# Mutating a minibinder against ribonuclease VapC

The target is the bacterial ribonuclease VapC.

Target sequence: MPLFDTDVLIDILRGKAGAKEAVLKYSGMENLISVITYGEILFGMREHEDEKTLMFLNAFKTVGVEKETAEIALDIKRRSKGHSLELYDCLIAAIAIKRNIPLITRNKKHYPDKRVRVITPEY

Starting binder sequence: SEREEFYKKIKKFLENFLMKAMRKYIRAMEEAEKSGNKEEAKEAIKSFNEVIEKYVYMRRLMKRYERGEISQEELIKMIKEVLSQ

This is the structural model for those sequences.
């Protein structure tokens, strides 16, 4: 039950060669995206809303930020003072940690917390 | 540069906005758990989700500014509009 980061979904939507097959290789029974990823893609499409993009997003289960998830994210942010991690990435990492699931992303350097199991698809 | 300093300032402001909301959310959920008040928990979740949506949207505006799609004045105006909702 993986969590897919925003970058790999954008690569699929833009038709980047090999992205769809490489990313969806990690699909499971449920394929998760954070509410943050959902919003990033939705608001990025506001001027050019596309029914296909909305159908694509609806193939994923969107997960929110629970109390414990918010606590974990603030802890990651606090510990990262020397790395200047964005709060955005801390929230995505916290969801993966709380649910004990892998994060599918090509932005491994954004996720230095060792509790995050990062899987980087090749394409 | 003045452009880079402005960008960093707004980015920090938005992060602080979300962090404050996260702390409020955590406190509200703790209170709801102690009281057993499921309606307070639902309202805290709904309220926090609205803040998440605003944060993500304003972050998109920052990217548009970075790309030169909107001016500094337009960015400030749009952020103020979102925060006044």
């Amino acid at each position: 039950m993986p969590l897919f980061d925003t970058d790999v979904l954008i690569d699929i939507l833009r038709g980047k060669a090999g992205a769809k097959e490489a990313v969806l290789k990690y699909s499971g029974m449920e394929n998760l995206i954070s509410v943050i990823t959902y919003g990033e893609i939705l608001f990025g499409m506001r001027e050019h809303e596309d029914e296909k993009t909305l159908m694509f997003l609806n193939a994923f289960k969107t997960v929110g930020v629970e109390k414990e998830t918010a606590e974990i994210a603030l802890d990651i942010k606090r510990r990262s003072k020397g790395h200047s991690l964005e709060l955005y990435d801390c929230l995505i990492a916290a969801i993966a940690i709380k649910r004990n699931i892998p994060l599918i992303t090509r932005n491994k350097k954004h996720y230095p917390d060792k509790r995050v199991r990062v899987i980087t698809p090749e394409y | 540069s003045e452009r880079e300093e402005f960008y960093k300032k707004i980015k920090k402001f938005l992060e602080n906005f979300l962090m404050k909301a996260m702390r409020k959310y955590i406190r509200a959920m703790e209170e709801a758990e102690k009281s057993g008040n499921k309606e307070e928990a639902k309202e805290a979740i709904k309220s926090f989700n609205e803040v998440i949506e605003k944060y993500v949207y304003m972050r998109r505006l920052m990217k548009r500014y970075e790309r030169g799609e909107i001016s500094q004045e337009e960015l400030i105006k749009m952020i103020k509009e979102v925060l006044s909702q």

All structures and binding outcomes here come from computation, not from experiment.

## 1. Ile45Leu

Ile45, on the binder's second helix, makes no lasting contact with the target. With leucine there, predicted binding is essentially unchanged, so the starting design remains the current lead. Leu45 only grazes target Val65, probably too lightly to matter.

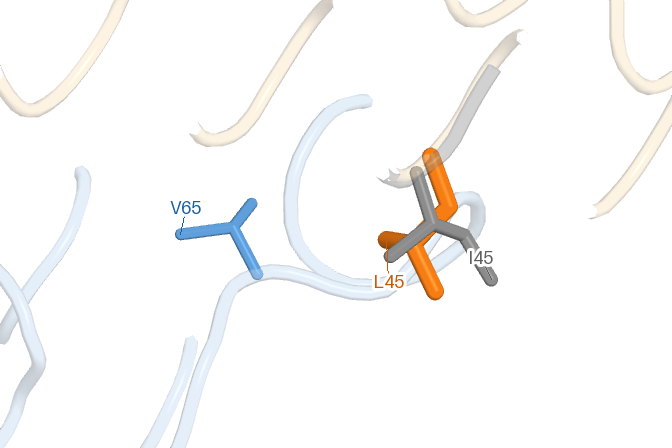
Ile45Leu beside target Val65, with the old side chain in gray, the new one in orange and target residues in blue. These views use one predicted model apiece and draw its polar contacts as dashes; the text goes by what most predictions agree on, which may be fewer bonds.

## 2. Leu61Tyr

Binder Leu61, further along that helix, also has no consistent partner on the target. Tyrosine brings a predicted gain, and this mutant becomes the current lead. Tyr61 makes no stable contact either, so the effect may be indirect: binder Ile52 reaches target Val65, and binder Lys63 switches its salt bridge from target Glu40 to Glu86.

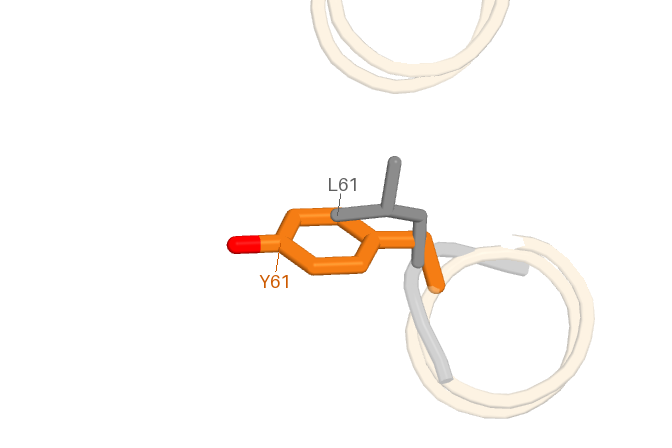
Leu61Tyr, with no target residue near enough to show.

## 3. Tyr25Phe

On the binder's first helix, Tyr25 hydrogen-bonds to the backbone of target Val65 and rests against Glu66, Lys67 and Ala70. Changed to phenylalanine, the design is predicted to bind far more weakly, and the mutation is dropped. The ring keeps its neighbours but loses the hydrogen bond. In this design, the hydroxyl seems to help anchor the helix to the target's loop.

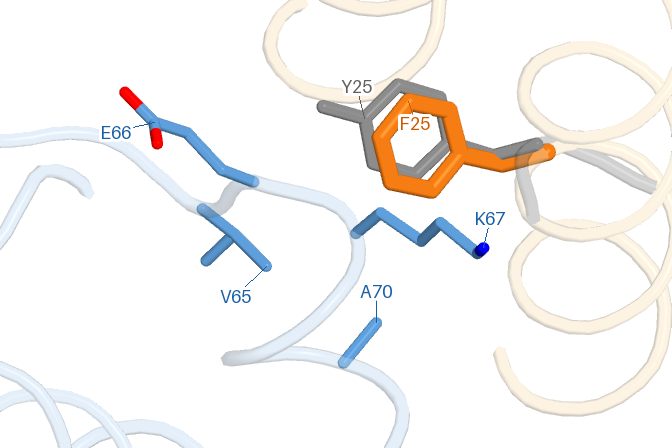
Tyr25Phe with target Val65, Glu66, Lys67 and Ala70.

## 4. Glu53Ile and Tyr57Phe

Both binder positions face target Phe43, which Glu53 brushes and Tyr57 leans on. The modelled interaction gets stronger, and both mutations enter the current lead.

Ile53 now meets target Val35, while Phe57 lies against Leu42, Phe43 and Arg46. Removing a charge and a hydroxyl plausibly suits this largely nonpolar helix face, though the two effects cannot be separated here. In this design, binder Tyr61 also reaches target Phe43.

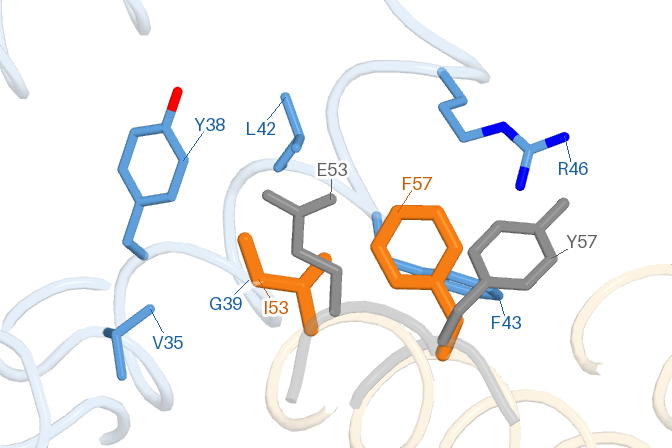
Glu53Ile and Tyr57Phe along target Val35, Leu42, Phe43 and Arg46.

## 5. Tyr61Asp and Arg64Tyr

Binder Tyr61 and Arg64 both sit against target Phe43, and Arg64 also forms a salt bridge with target Glu47. The pair of mutations gives a predicted loss and is discarded. Asp61 falls out of contact, while Tyr64 only skims Phe43 and cannot replace the charge pair. Uncovering the target's ring, breaking the salt bridge, or both could be responsible.

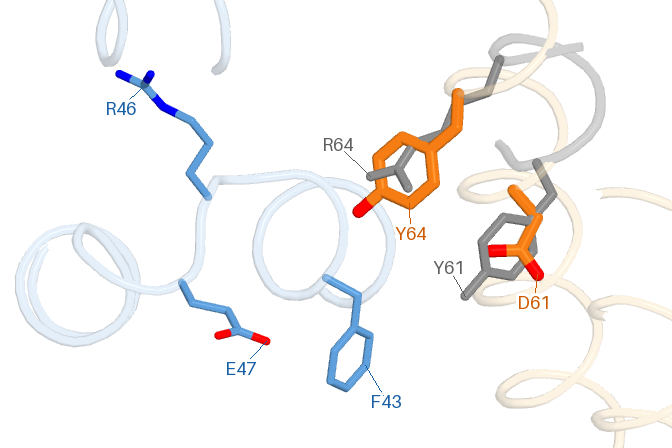
Tyr61Asp and Arg64Tyr near target Phe43, Arg46 and Glu47.

## 6. Arg59Trp and Tyr61Ser

Binder Arg59 pairs with target Glu86 and lies along Tyr88, while binder Tyr61 covers target Phe43. Predicted binding is weaker, so neither mutation is kept. Trp59 touches both of arginine's partners but offers no positive charge, and the small Ser61 loses Phe43. As in mutant 5, a salt bridge and an aromatic contact vanish together, so neither can be singled out.

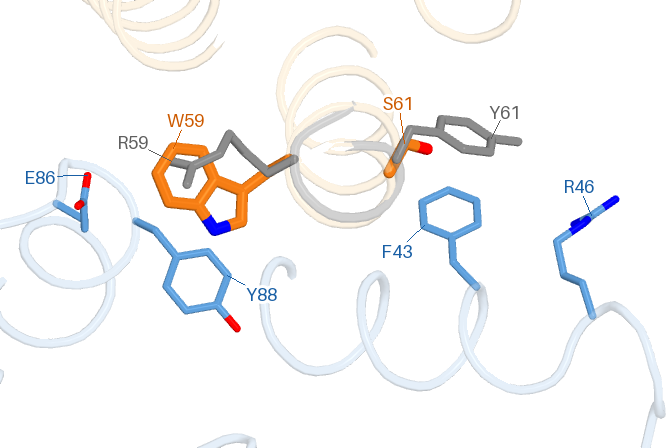
Arg59Trp and Tyr61Ser with target Phe43, Arg46, Glu86 and Tyr88.

## 7. Tyr55Phe

Binder Tyr55 rests against target Tyr88. Without its hydroxyl, the modelled interaction gets weaker, and tyrosine stays. Phe55 makes only glancing contact with Tyr88, and binder Tyr61 and Arg64 slip off target Phe43. The hydroxyl may help seat the helix, although it shows no hydrogen bond to the target in the current lead.

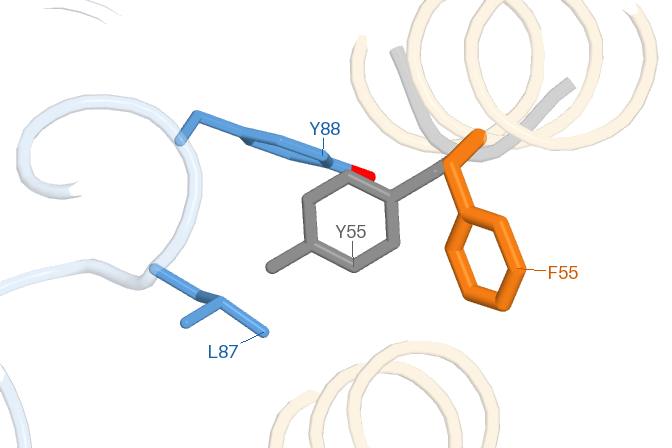
Tyr55Phe beside target Leu87 and Tyr88.

## 8. Phe48Leu

Binder Phe48 presses against Val65 in a target loop. The leucine mutant is predicted to bind more tightly and takes over as the current lead.

Leu48 keeps the Val65 contact, while binder Ile52 gains target Leu91, binder Phe57 gains target Gly39, and binder Met29 gains target Glu66. The smaller side chain may let the helices settle differently. Binder Tyr25 leaves the interface, hydrogen bond included, so a rearrangement can apparently compensate for a contact that once looked essential.

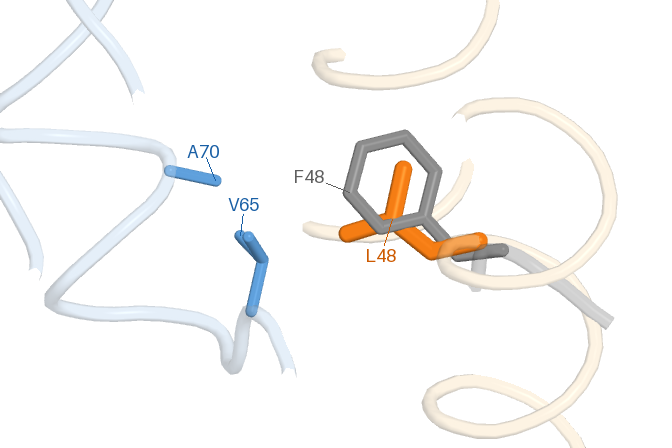
Phe48Leu near target Val65 and Ala70.

## 9. Tyr25Phe in the Leu48 background

Binder Tyr25 now has no persistent contact with the target. This time phenylalanine leaves predicted binding about the same, and it is not adopted. Phe25 lies against target Glu66, Lys67 and Ala70, while binder Met29 and Ile52 give up their newest contacts. Unlike in mutant 3, there is no hydrogen bond to lose, which likely explains why the same mutation behaves so differently.

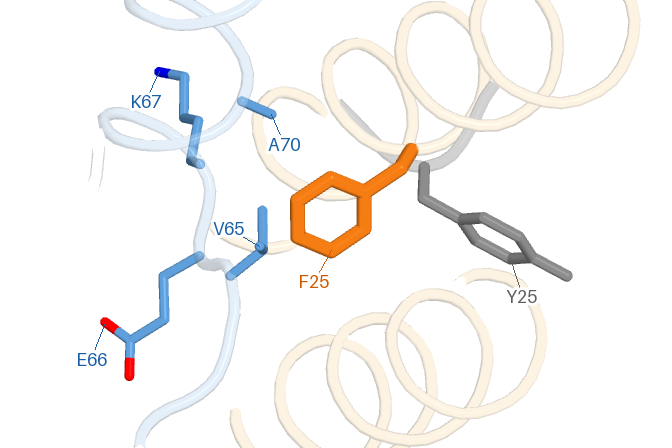
Tyr25Phe with target Val65, Glu66, Lys67 and Ala70.

## 10. Met29Gln

Met29, on the binder's first helix, touches target Glu66 and Lys67. Glutamine yields neither a predicted gain nor a loss, and methionine is retained. Gln29 stays against Lys67 and hydrogen-bonds to its backbone, but lets go of Glu66. The polar bond may simply offset the lost packing.

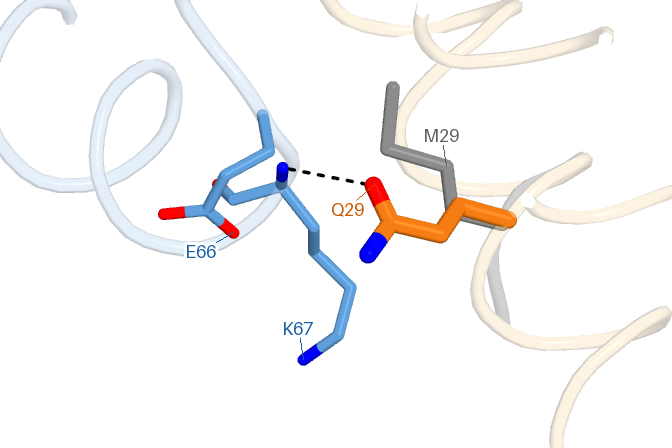
Met29Gln beside target Glu66 and Lys67.

## 11. Phe13Trp and Leu14Ile

Neither of these first-helix binder residues engages the target. The modelled interaction holds level, and the current lead stands. Trp13 and Ile14 also stay out of contact, and the small shifts elsewhere seem to cancel.

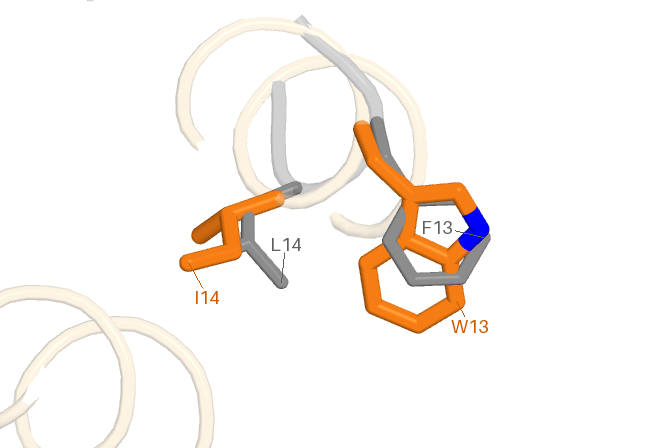
Phe13Trp and Leu14Ile, with no target residue in drawing range.

## 12. Ile45Leu in the Leu48 background

In the current lead, binder Ile45 rests on target Glu66. Leucine again makes no real difference to predicted binding and is left out. It only brushes target Val65 and Glu66, suggesting that the branching of this peripheral side chain matters little.

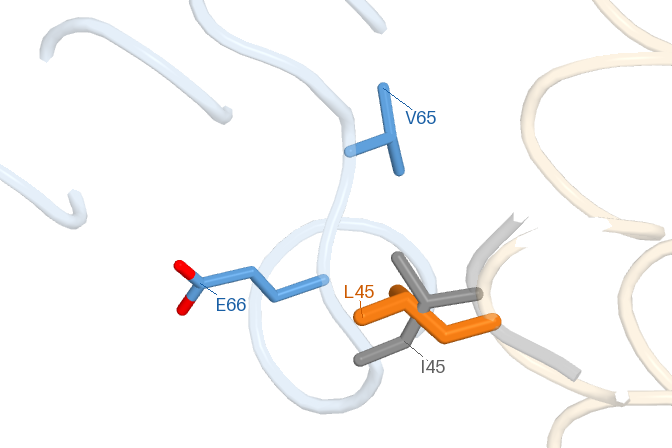
Ile45Leu next to target Val65 and Glu66.

## 13. Tyr7Phe and Glu39Lys

Binder Tyr7, on the first helix, and Glu39, on the second, both lie outside the interface. Predicted binding stays roughly where it was, and neither mutation is carried forward. The new side chains find no target partner, which is probably why even a charge reversal is tolerated.

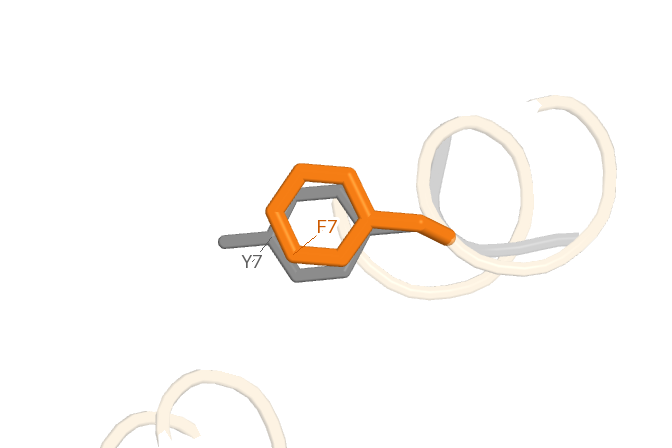
Tyr7Phe, with no target residue close enough to appear.

## 14. Lys42Ala and Ile45Leu

Binder Lys42 has no regular target partner, while Ile45 contacts target Glu66. The mutant is predicted to bind about as well as the current lead, which is retained. Ala42 remains clear of the target, and Leu45 again grazes target Val65 and Glu66. Since leucine alone is neutral, the lysine appears dispensable for the modelled interaction.

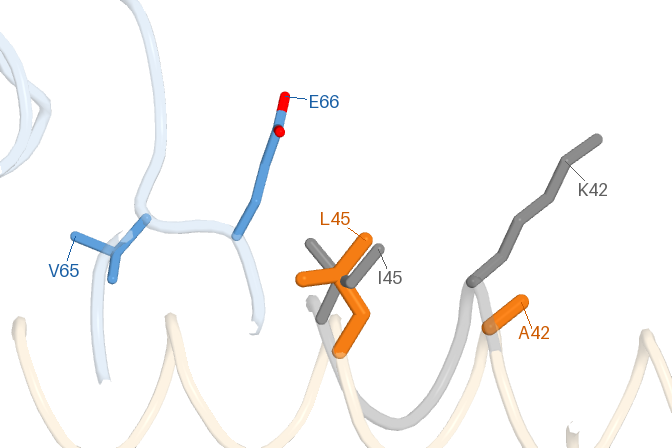
Lys42Ala and Ile45Leu, shown with target Val65 and Glu66.

## 15. Phe17Trp

Phe17, on the binder's first helix, makes no sustained contact with the target. Enlarging it to tryptophan has little effect on predicted binding, so phenylalanine stays. Trp17 does not engage the target either, and the second helix merely trades some contacts for others around target Phe43.

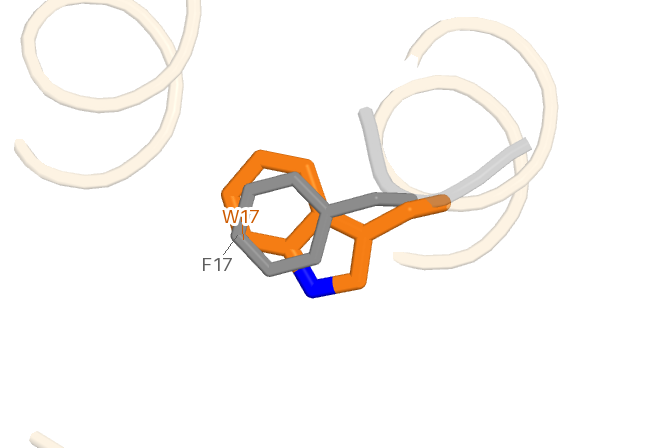
Phe17Trp, with no target residue nearby to draw.

## 16. Phe57Tyr

Binder Phe57 spans target Gly39, Leu42, Phe43 and Arg46. Restoring the original tyrosine leaves the modelled interaction much as it was, and Phe57 is kept. Tyr57 holds only Phe43, but binder Ile53 joins it there, perhaps compensating. This hints that Glu53Ile matters more in mutant 4, though the background has since changed.

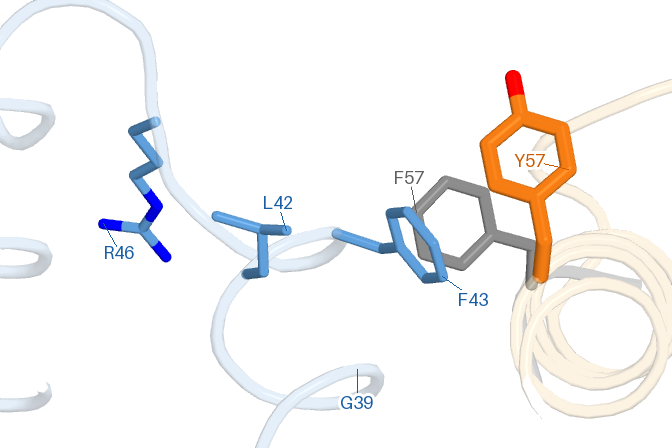
Phe57Tyr facing target Gly39, Leu42, Phe43 and Arg46.

## 17. Val56Pro

Binder Val56 nestles against target Ile36, Gly39 and Glu40. Proline causes a large predicted loss and is rejected. Pro56 touches the same residues, so the likely cause is the backbone: proline lacks the amide hydrogen needed within a helix and tends to bend it. Consistent with that, neighbouring Phe57 loses target Gly39 and Leu42.

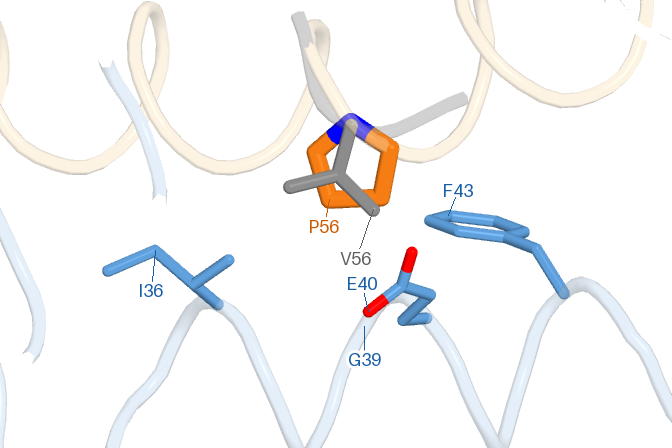
Val56Pro against target Ile36, Gly39, Glu40 and Phe43.

## What the predictions favor against VapC

The best design is mutant 8, carrying Phe48Leu, Glu53Ile, Tyr57Phe and Leu61Tyr. It is predicted to bind far more tightly than the starting design, and its interface is modelled with confidence.

Final binder sequence: SEREEFYKKIKKFLENFLMKAMRKYIRAMEEAEKSGNKEEAKEAIKSLNEVIIKYVFMRRYMKRYERGEISQEELIKMIKEVLSQ

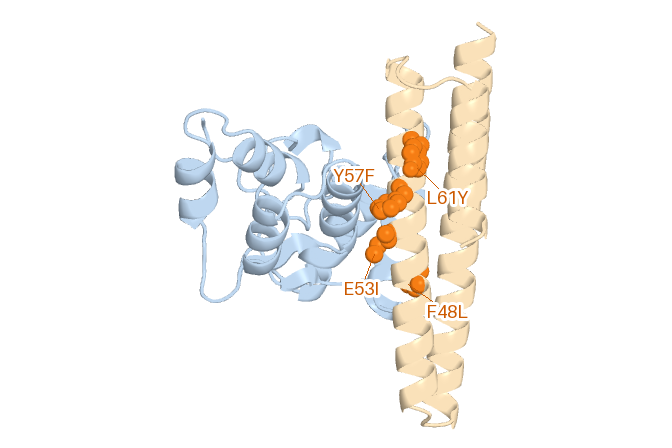
The final complex, with the target in pale blue, the binder in pale orange and the side chains that differ from the start as orange spheres.

The predictions favor a nonpolar centre on the binder's second helix. Leucine does better than phenylalanine at position 48, against target Val65, while Ile52, Ile53 and Val56 cover target Val35, Ile36, Gly39 and Leu91. Either phenylalanine or tyrosine serves at 57, joining Tyr61 around target Phe43, and tyrosine is preferred at 55, beside target Tyr88. On the first helix, Leu18, Met19, Met22 and Ile26 cover target Ala70, Leu74 and Leu87, although no mutant tests them.

Complementary charges border this centre. Binder Arg59 and Lys11 pair with target Glu86, and binder Arg64 with target Glu47. Binder Glu15 and Glu33 meet target Lys77 and Lys67, respectively.

The predictions argue against proline at 56, against phenylalanine at 55, and against giving up Tyr61 together with either Arg59 or Arg64. The hydroxyl of Tyr25 is worth keeping wherever it bonds to the target backbone. The substitutions tried at peripheral positions 29 and 45, and at 7, 13, 14, 17, 39 and 42 outside the interface, offer no predicted gain.